The target was a DUF2155 domain-containing protein from Alphaproteobacteria.

Target sequence: MTFDSLLSNEIIKGEGIVLRVLNKITTQKVYIVMPLSQKLELDNSEIIIYSCLRIENEGIPDEIALMKHTRRNENKSKDFLGWIFRSSKYLNSPTNPIFDFKLEECLIKDPIFMKELRTYQK

Starting binder sequence: DSKYKIIVIIYFFRDPNGKAPDRKIIIKRPTPDGVIETEIDASGLSDKEVFEIAQEYIEKDEKEEQ

Predicted complex (target, then binder):
């Protein structure tokens, strides 16, 4: 075994995301299942997930997603482009007066295959 | 009394041809006998309309909670 540091952390690239959207005013939440690079329009906001990575180390794996969040009625200096973390202690998220966004899960396979699997299993 | 709240999942499927993707709303209702799934085809609706439908189901469930 001659390779060590590049193989000590395993990064698995996902093909989709489950994003939890909480309405902070009503306390209602929905789960969004979508492929990467799909635009989600929510009120005056636009959300795009460019990447969703599962980081497998020893112990409990973590997941991160590269998220873009913009609002039409705000200037571009308030645009968010950054990594959001499934782990609450690493949470970094856009500011939105109505919604809270949480990375629920990185989907390793395209969500189309999840839909087919559900139909098959149901 | 809250363990039987519905779970609302919205699927946004890939659109390789640049048109709006298909959208489906899945309502999972846990019951003592298992989970009942309701599938709503929301293709062709705006994201706003999809979220409004989802909200209607959530509000209905909250009013029926005993």
């Amino acid at each position: 075994m001659t390779f060590d540091s590049l193989l000590s952390n395993e990064i698995i690239k996902g093909e989709g995301i489950v994003l939890r959207v909480l309405n902070k005013i009503t306390t209602q939440k929905v789960y969004i299942v979508m492929p990467l690079s799909q635009k989600l329009e929510l009120d005056n906001s636009e959300i795009i997930i460019y990447s969703c990575l599962r980081i497998e180390n020893e112990g409990i794996p973590d997941e991160i997603a590269l998220m873009k969040h913009t609002r039409r009625n705000e200037n571009k200096s308030k645009d968010f482009l950054g990594w959001i973390f499934r782990s609450s202690k690493y949470l970094n998220s856009p500011t939105n007066p109505i919604f809270d966004f949480k990375l629920e899960e990185c989907l390793i396979k395209d969500p189309i295959f999840m839909k087919e699997l559900r139909t098959y299993q149901k | 009394d809250s363990k039987y709240k519905i779970i609302v999942i919205i699927y946004f499927f890939r659109d390789p041809n640049g048109k709006a993707p298909d959208r489906k709303i899945i309502i999972k209702r846990p019951t003592p006998d298992g989970v009942i799934e309701t599938e709503i085809d929301a293709s062709g609706l705006s994201d706003k309309e999809v979220f409004e439908i989802a909200q209607e189901y959530i509000e209905k469930d909250e009013k029926e909670e005993q």

Nothing here was measured in a lab: the structures and the effects on binding are all computational predictions.

The first candidate carried p.Arg14Ile. Arg14, in the loop after the binder's first strand, rested against the target's Pro35 and formed a salt bridge with its Asp110. Upon this edit, the complex was predicted to form far less readily, and the starting design stayed in place. No reliable bound arrangement emerged. A greasy, β-branched side chain probably sits poorly in this loop, next to a charged patch of the target.

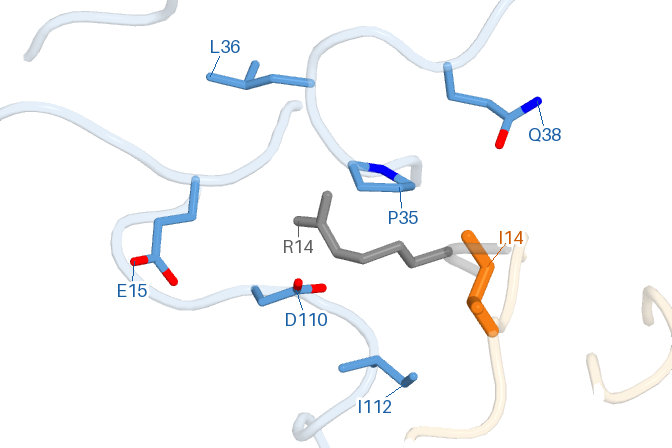
Close-up of p.Arg14Ile near the target's Pro35 and Asp110, with the old side chain in gray, the new one in orange and target residues in blue. Throughout, dashed lines are the polar contacts of just the one model drawn; some don't hold up in repeat predictions, and the text doesn't count them.

Next came p.Ile7Glu and p.Phe12Leu, both in the binder's first strand. Ile7 lay against the target's Tyr31, while Phe12 touched its Ile32, Met34 and Leu40 and hydrogen-bonded, backbone to backbone, with Val33. As far as predicted binding went, the pair was beneficial, and it became the best design so far. Glu7 kept Tyr31 and reached the target's tail, touching Thr119 and Tyr120 and hydrogen-bonding to the backbone of Tyr120 and Gln121. Leu12 kept the old contacts and added Gln38. Either a polar grip on the tail or a better fit for leucine could explain the gain.

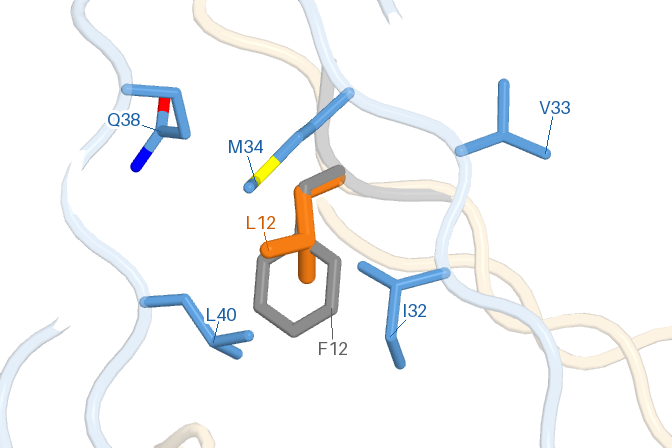
The p.Phe12Leu edit beside the target's Ile32, Val33, Met34, Gln38 and Leu40.

The edit p.Val8Glu changed a strand residue that touched the target's Val30 and paired with the backbone of its Tyr31. This edit within the binding region strongly disfavored binding in the prediction and was dropped. The binder could no longer be placed with confidence. Pressing a carboxylate against valine likely costs it water without offering a polar partner in return.

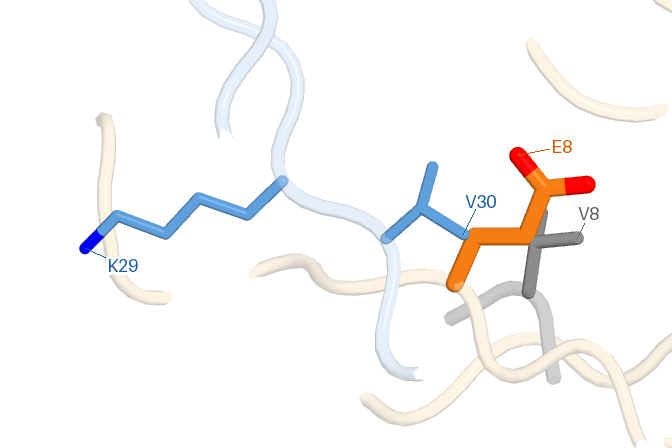
The p.Val8Glu edit next to the target's Lys29 and Val30.

With p.Arg14Asp, the loop's charge was reversed. Besides its contacts with the target's Pro35 and Asp110, Arg14 was now hydrogen-bonding to the backbone of Leu36. Predicted binding stayed put, and arginine was retained. Asp14 gave up those partners for contact and a backbone hydrogen bond with the target's Gln38. The binder's Leu12 also gained a backbone bond to Gln38, while losing its packing there and at Met34. The salt bridge thus looked dispensable, provided a polar residue took over.

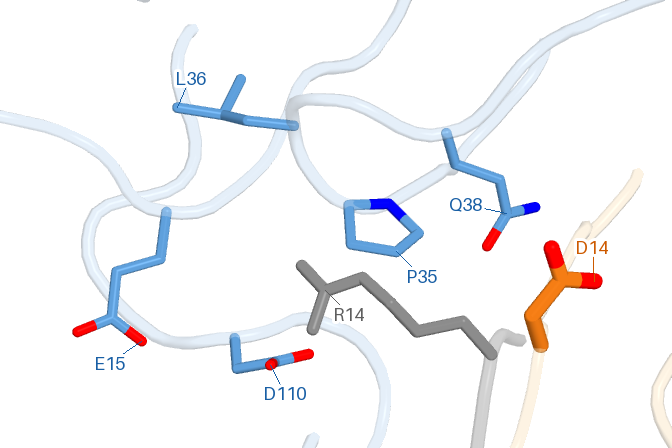
The p.Arg14Asp edit among the target's Pro35, Leu36, Gln38 and Asp110.

In the binder's helix, p.Asp47His replaced a residue that leaned on the target's Glu41 and hydrogen-bonded to its backbone. With this edit in place, the binder was predicted to underperform the best design so far by a wide margin, so Asp47 stayed. His47 touched the target's Leu40 but lost the bond to Glu41. A short carboxylate is well suited to accepting a hydrogen bond from an exposed backbone NH, and the bulkier ring probably could not match that geometry.

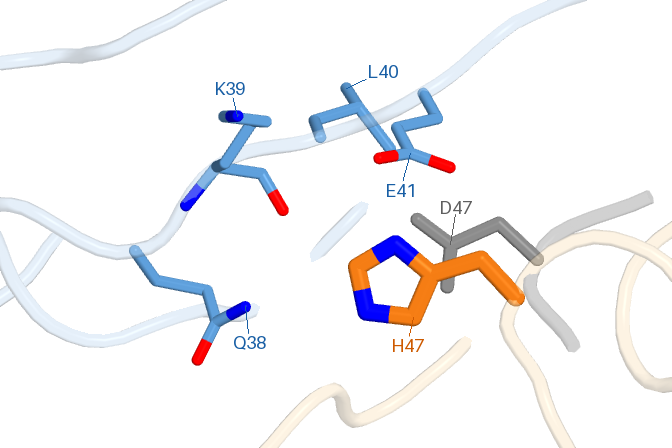
The p.Asp47His edit facing the target's Lys39, Leu40 and Glu41.

Another candidate combined p.Tyr11Met with p.Asp47Asn. Tyr11, in the first strand, lay against the target's Val33 and Leu117, and Asp47 held the Glu41 backbone. What the pair did to modelled binding was weaken it, and neither edit was kept. Met11 preserved both contacts, and Asn47 kept the hydrogen bond but no longer nestled against Glu41. A neutral amide may be a weaker acceptor than aspartate, or the aromatic ring may have been missed, but the two effects could not be separated.

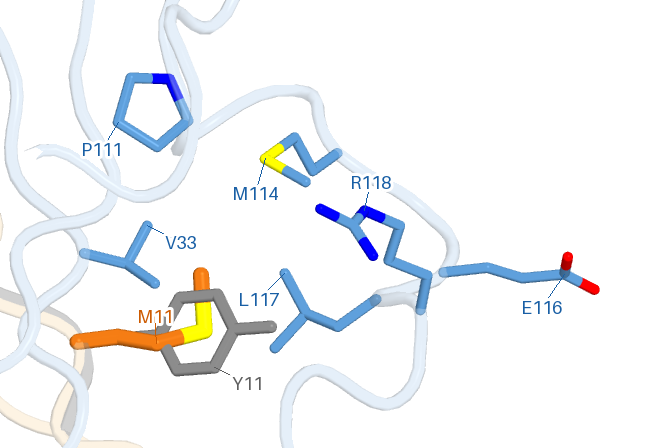
The p.Tyr11Met edit near the target's Val33, Met114 and Leu117.

Farther along the helix, p.Ile58Ala shortened a side chain that rested on the target's Gln28. Upon this edit, the modelled complex formed much less readily, and it was set aside. Ala58 only grazed Gln28, and the binder's Glu62 lost its hydrogen bond to the same residue. Isoleucine's bulk probably holds the glutamine where Glu62 can reach it, so one edit disturbed a neighbor's interaction as well as its own.

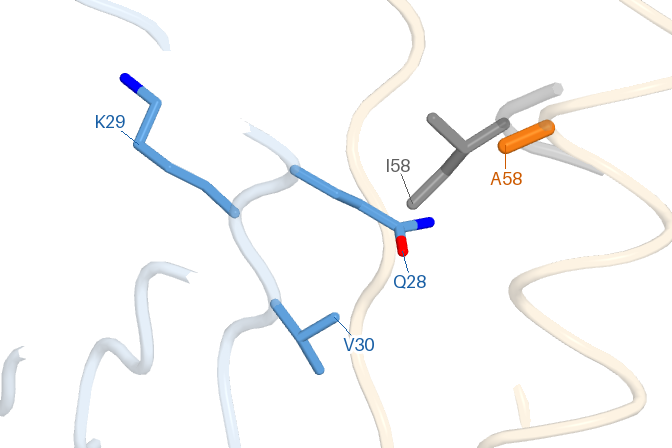
The p.Ile58Ala edit beside the target's Gln28, Lys29 and Val30.

Then came p.Lys48Trp, at a helix position where lysine made no lasting contact with the target. For predicted binding, the edit was beneficial, and it joined p.Ile7Glu and p.Phe12Leu in the best design so far. Trp48 lay against the target's Leu42, Asp43 and Phe99, and its backbone hydrogen-bonded with that of Glu41. The binder's Phe51 gained Val21 and Phe99 while releasing Leu40, which Asp47 picked up; Val8 and Ile10 lost their packing with the target's Val30 and Ile32, respectively. The broad indole ring likely covered a hydrophobic patch that lysine had left unused.

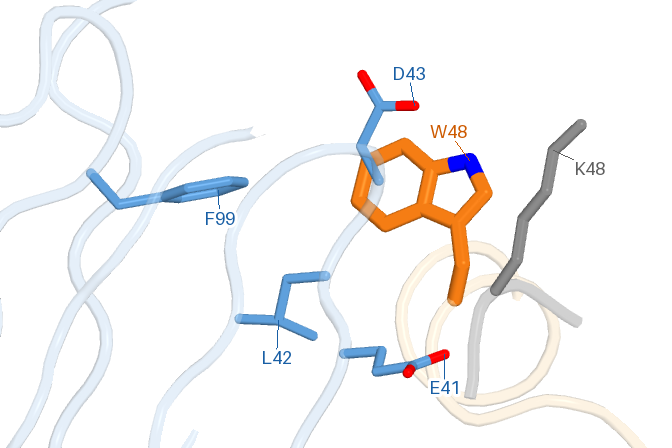
The p.Lys48Trp edit with the target's Glu41, Leu42, Asp43 and Phe99.

The edit p.Val8Ile added a carbon to a residue whose only remaining link was its backbone pairing with the target's Tyr31. This edit at the interface was predicted to disfavor binding, and valine stayed. Ile8 did reach the target's Val30, but the binder's helix lost contacts: Trp48 with the Glu41 backbone, Phe51 with Ile32, and Ala54 with Val30. The extra bulk may have nudged the helix away, making the new contact a poor trade.

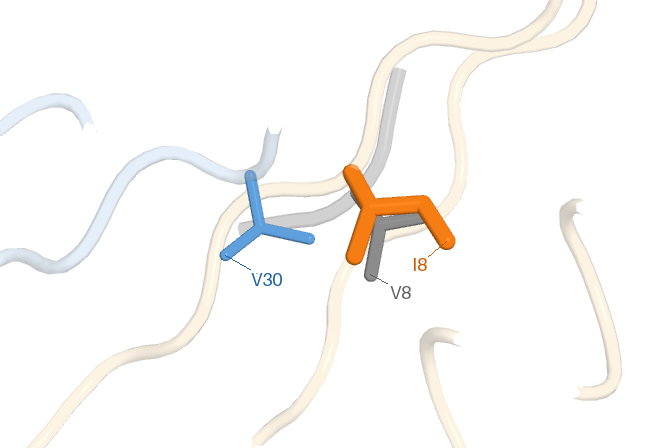
The p.Val8Ile edit next to the target's Val30.

The following candidate paired p.Lys5Glu with p.Phe51Leu. The binder's Lys5, in a loop, just brushed the target's Gln121, whereas Phe51 sat among its Val21, Val30, Ile32, Leu42 and Phe99. Predicted binding went down sharply, and both edits were discarded. Glu5 formed a salt bridge with the target's Lys122, but Leu51 no longer reached Val21 or Ile32. The binder's Trp48 and Gln55 also lost hydrogen bonds to Glu41 and Asn23. An underfilled hydrophobic site seemed the likelier cause, although the edits came together.

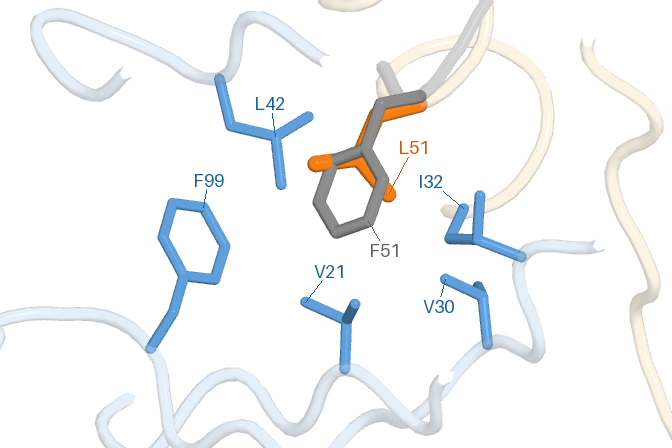
The p.Phe51Leu edit amid the target's Val21, Val30, Ile32, Leu42 and Phe99.

Back in the binder's loop, p.Phe13Tyr added a hydroxyl to a ring that lay against the target's Ile112. With it in place, the binder matched the best design so far in the prediction, and phenylalanine was retained. Tyr13 made the same contact. The ring presumably did the work in both cases, with room to spare for the hydroxyl.

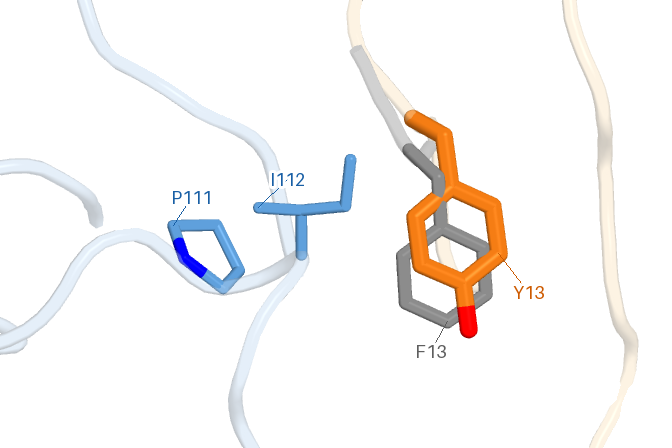
The p.Phe13Tyr edit near the target's Pro111 and Ile112.

The edit p.Asp47Arg replaced the aspartate that now touched the target's Leu40 and Glu41 and still bonded to the Glu41 backbone. It weakened modelled binding severely and was not carried forward. No dependable complex was found. Arginine might look like a natural partner for a glutamate, but the hydrogen bond here was to the backbone. A long side chain that donates hydrogen bonds probably cannot stand in for a short one that accepts them.

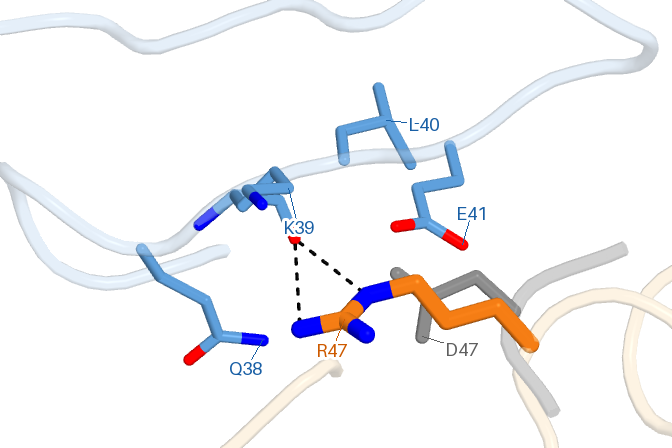
The p.Asp47Arg edit opposite the target's Lys39, Leu40 and Glu41.

With p.Leu12Ile, the branch point moved in a strand residue that touched the target's Met34, Gln38 and Leu40 and paired with Val33. Upon this edit, the complex was predicted to form about as readily, so leucine stayed. Ile12 kept the backbone pairing and Gln38, and exchanged Met34 and Leu40 for Ile32. This stretch of the target apparently offers several comparable resting places for a medium-sized hydrophobic side chain.

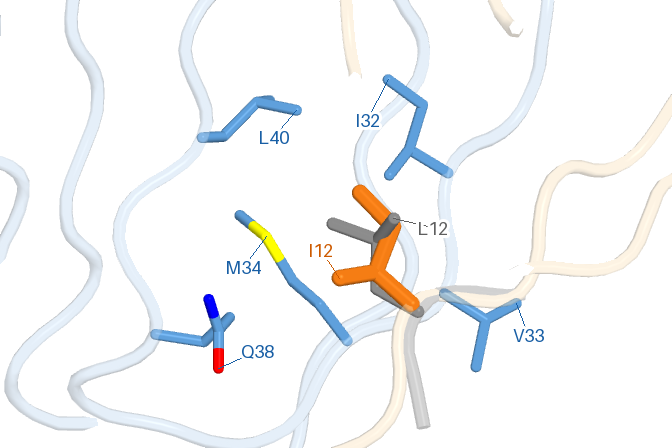
The p.Leu12Ile edit beside the target's Ile32, Met34, Gln38 and Leu40.

Next, p.Phe13Tyr appeared alongside p.Ile27Val. Phe13 touched the target's Ile112, while Ile27, in the binder's second strand, had no regular partner on the target. As far as computed binding went, the pair was neutral, and neither edit was adopted. Tyr13 spread onto the target's Pro111 and Lys115 as well, and Val27 remained out of contact. The added loop contacts may have been too peripheral to matter.

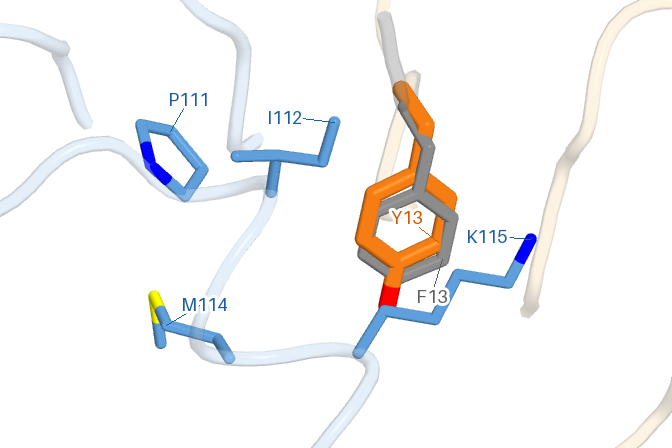
The p.Phe13Tyr edit with the target's Pro111, Ile112, Met114 and Lys115.

Another pair was p.Ile10Gln and p.Glu37His. Ile10, midway along the first strand, touched the target's Val30 and paired with the backbone of Tyr31 and Val33. Glu37, in the binder's third strand, made no sustained contact. Together, the edits were predicted to disfavor binding heavily, and they were dropped. The binder found no convincing placement. A polar amide on the hydrophobic face of the paired strands was the more obvious suspect, though a contribution from His37 could not be excluded.

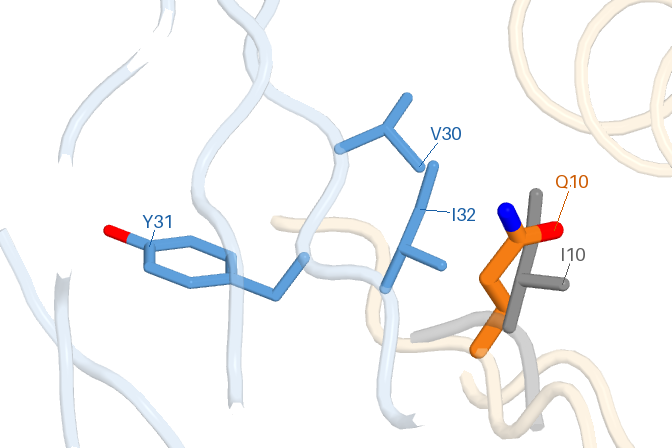
The p.Ile10Gln edit against the target's Val30, Tyr31 and Ile32.

The edits p.Ile6Met and p.Glu62Gly lay near opposite ends of the binder. Ile6, in a loop, made only glancing contact with the target's Gln121, and Glu62, in the helix, hydrogen-bonded to its Gln28. Modelled binding went down, leaving the best design so far unchanged. Neither new residue held on to the target, and the binder's Leu12 slipped off Leu40. Losing the Gln28 bond, along with glycine's tendency to loosen helices, could account for this, but neither edit was tested alone.

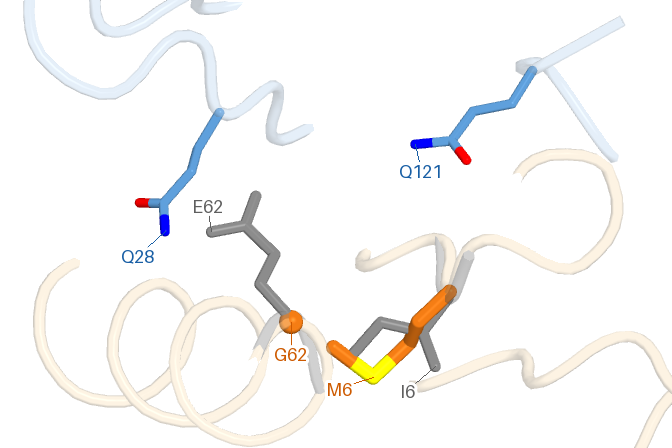
The p.Ile6Met and p.Glu62Gly edits with the target's Gln28 and Gln121.

The edit p.Arg14Asn returned to the loop arginine that touched the target's Pro35 and paired with its Asp110. With asparagine in place, the binder was predicted to perform on a par with the best design so far, which kept Arg14. Like aspartate, Asn14 moved to the target's Gln38, touching it and forming a backbone hydrogen bond. The binder's Asp15 gained Ile112, while Leu12 lost Leu40. Positive, negative and neutral polar residues had now all been tolerated here, suggesting that polarity or loop shape mattered more than charge.

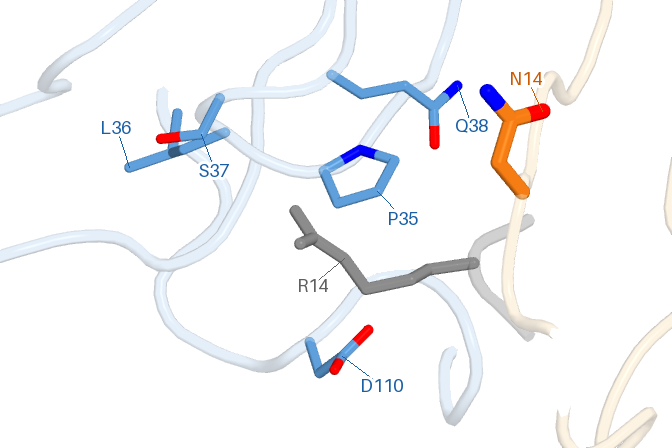
The p.Arg14Asn edit among the target's Pro35, Gln38 and Asp110.

Then p.Lys5Glu was combined with p.Phe13Tyr, changing the binder residues that skimmed the target's Gln121 and leaned on its Ile112. The pair left predicted binding as it was and was not kept. Glu5 found no stable partner this time, while Tyr13 touched the target's Pro111 and Ile112 and made a backbone hydrogen bond to Gln38. Since p.Phe13Tyr was neutral alone, p.Lys5Glu appeared harmless too, which pointed to p.Phe51Leu as the source of the earlier drop.

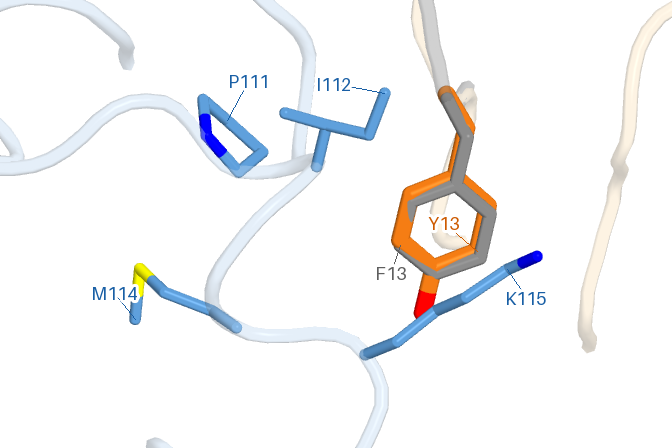
The p.Phe13Tyr edit alongside the target's Pro111, Ile112 and Lys115.

The combination of p.Trp48Gly and p.Phe51Leu altered neighboring aromatics on the helix. Trp48 covered the target's Leu42, Asp43 and Phe99 and bonded to Glu41, while Phe51 filled the site between Val21, Val30, Ile32, Leu42 and Phe99. Upon these edits, the complex was predicted to form less readily, and both were rejected. Gly48 scarcely reached Glu41, Leu51 again missed Val21 and Ile32, and the binder's Ala54 and Gln55 lost Val30 and Asn23. Reduced hydrophobic coverage was the likely cause. The contacts did not explain why the drop was milder than when p.Phe51Leu came with p.Lys5Glu.

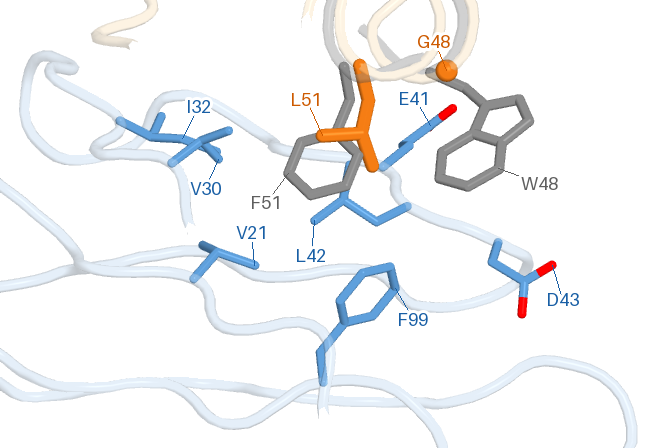
The p.Trp48Gly and p.Phe51Leu edits with the target's Val21, Ile32, Glu41, Leu42 and Phe99.

The best design overall carried p.Ile7Glu, p.Phe12Leu and p.Lys48Trp. It was predicted to bind far better than the starting design, and its interface was modelled with confidence.

Final binder sequence: DSKYKIEVIIYLFRDPNGKAPDRKIIIKRPTPDGVIETEIDASGLSDWEVFEIAQEYIEKDEKEEQ

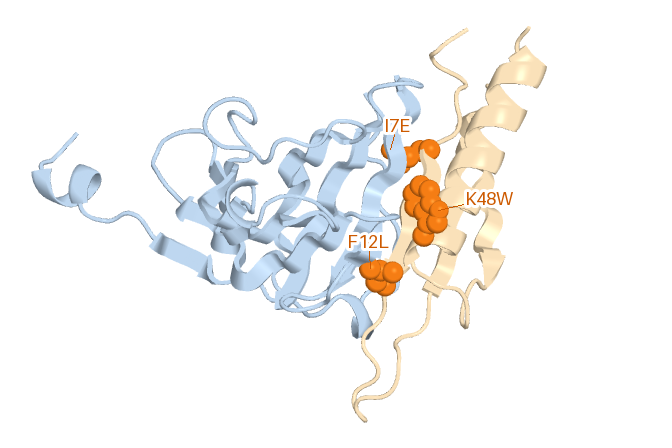
The whole final complex, with the target in pale blue, the binder in pale orange and the side chains that differ from the start as orange spheres.

Against this target, the predictions favored a binder strand paired with the backbone of the target's Tyr31 and Val33, with compact hydrophobic side chains along it: valine at position 8, isoleucine at 10, and leucine or isoleucine at 12. Glutamate at 7 reached the target's tail, though its benefit was seen only together with Leu12. In the following loop, position 13 accepted phenylalanine or tyrosine against the target's Ile112, and position 14 accepted polar residues of any charge.

On the binder's helix, the predictions favored aspartate at 47 for the target's Glu41 backbone, and large aromatics at 48 and 51 over the hydrophobic patch around its Leu42 and Phe99. Isoleucine at 58, probably helped by glutamate at 62, held the target's Gln28. The edits to avoid, by these predictions, were charge or extra bulk at 8, isoleucine at 14, large replacements at 47 and alanine at 58. On the less direct evidence of paired edits, so were a polar residue at 10 and a smaller one at 51.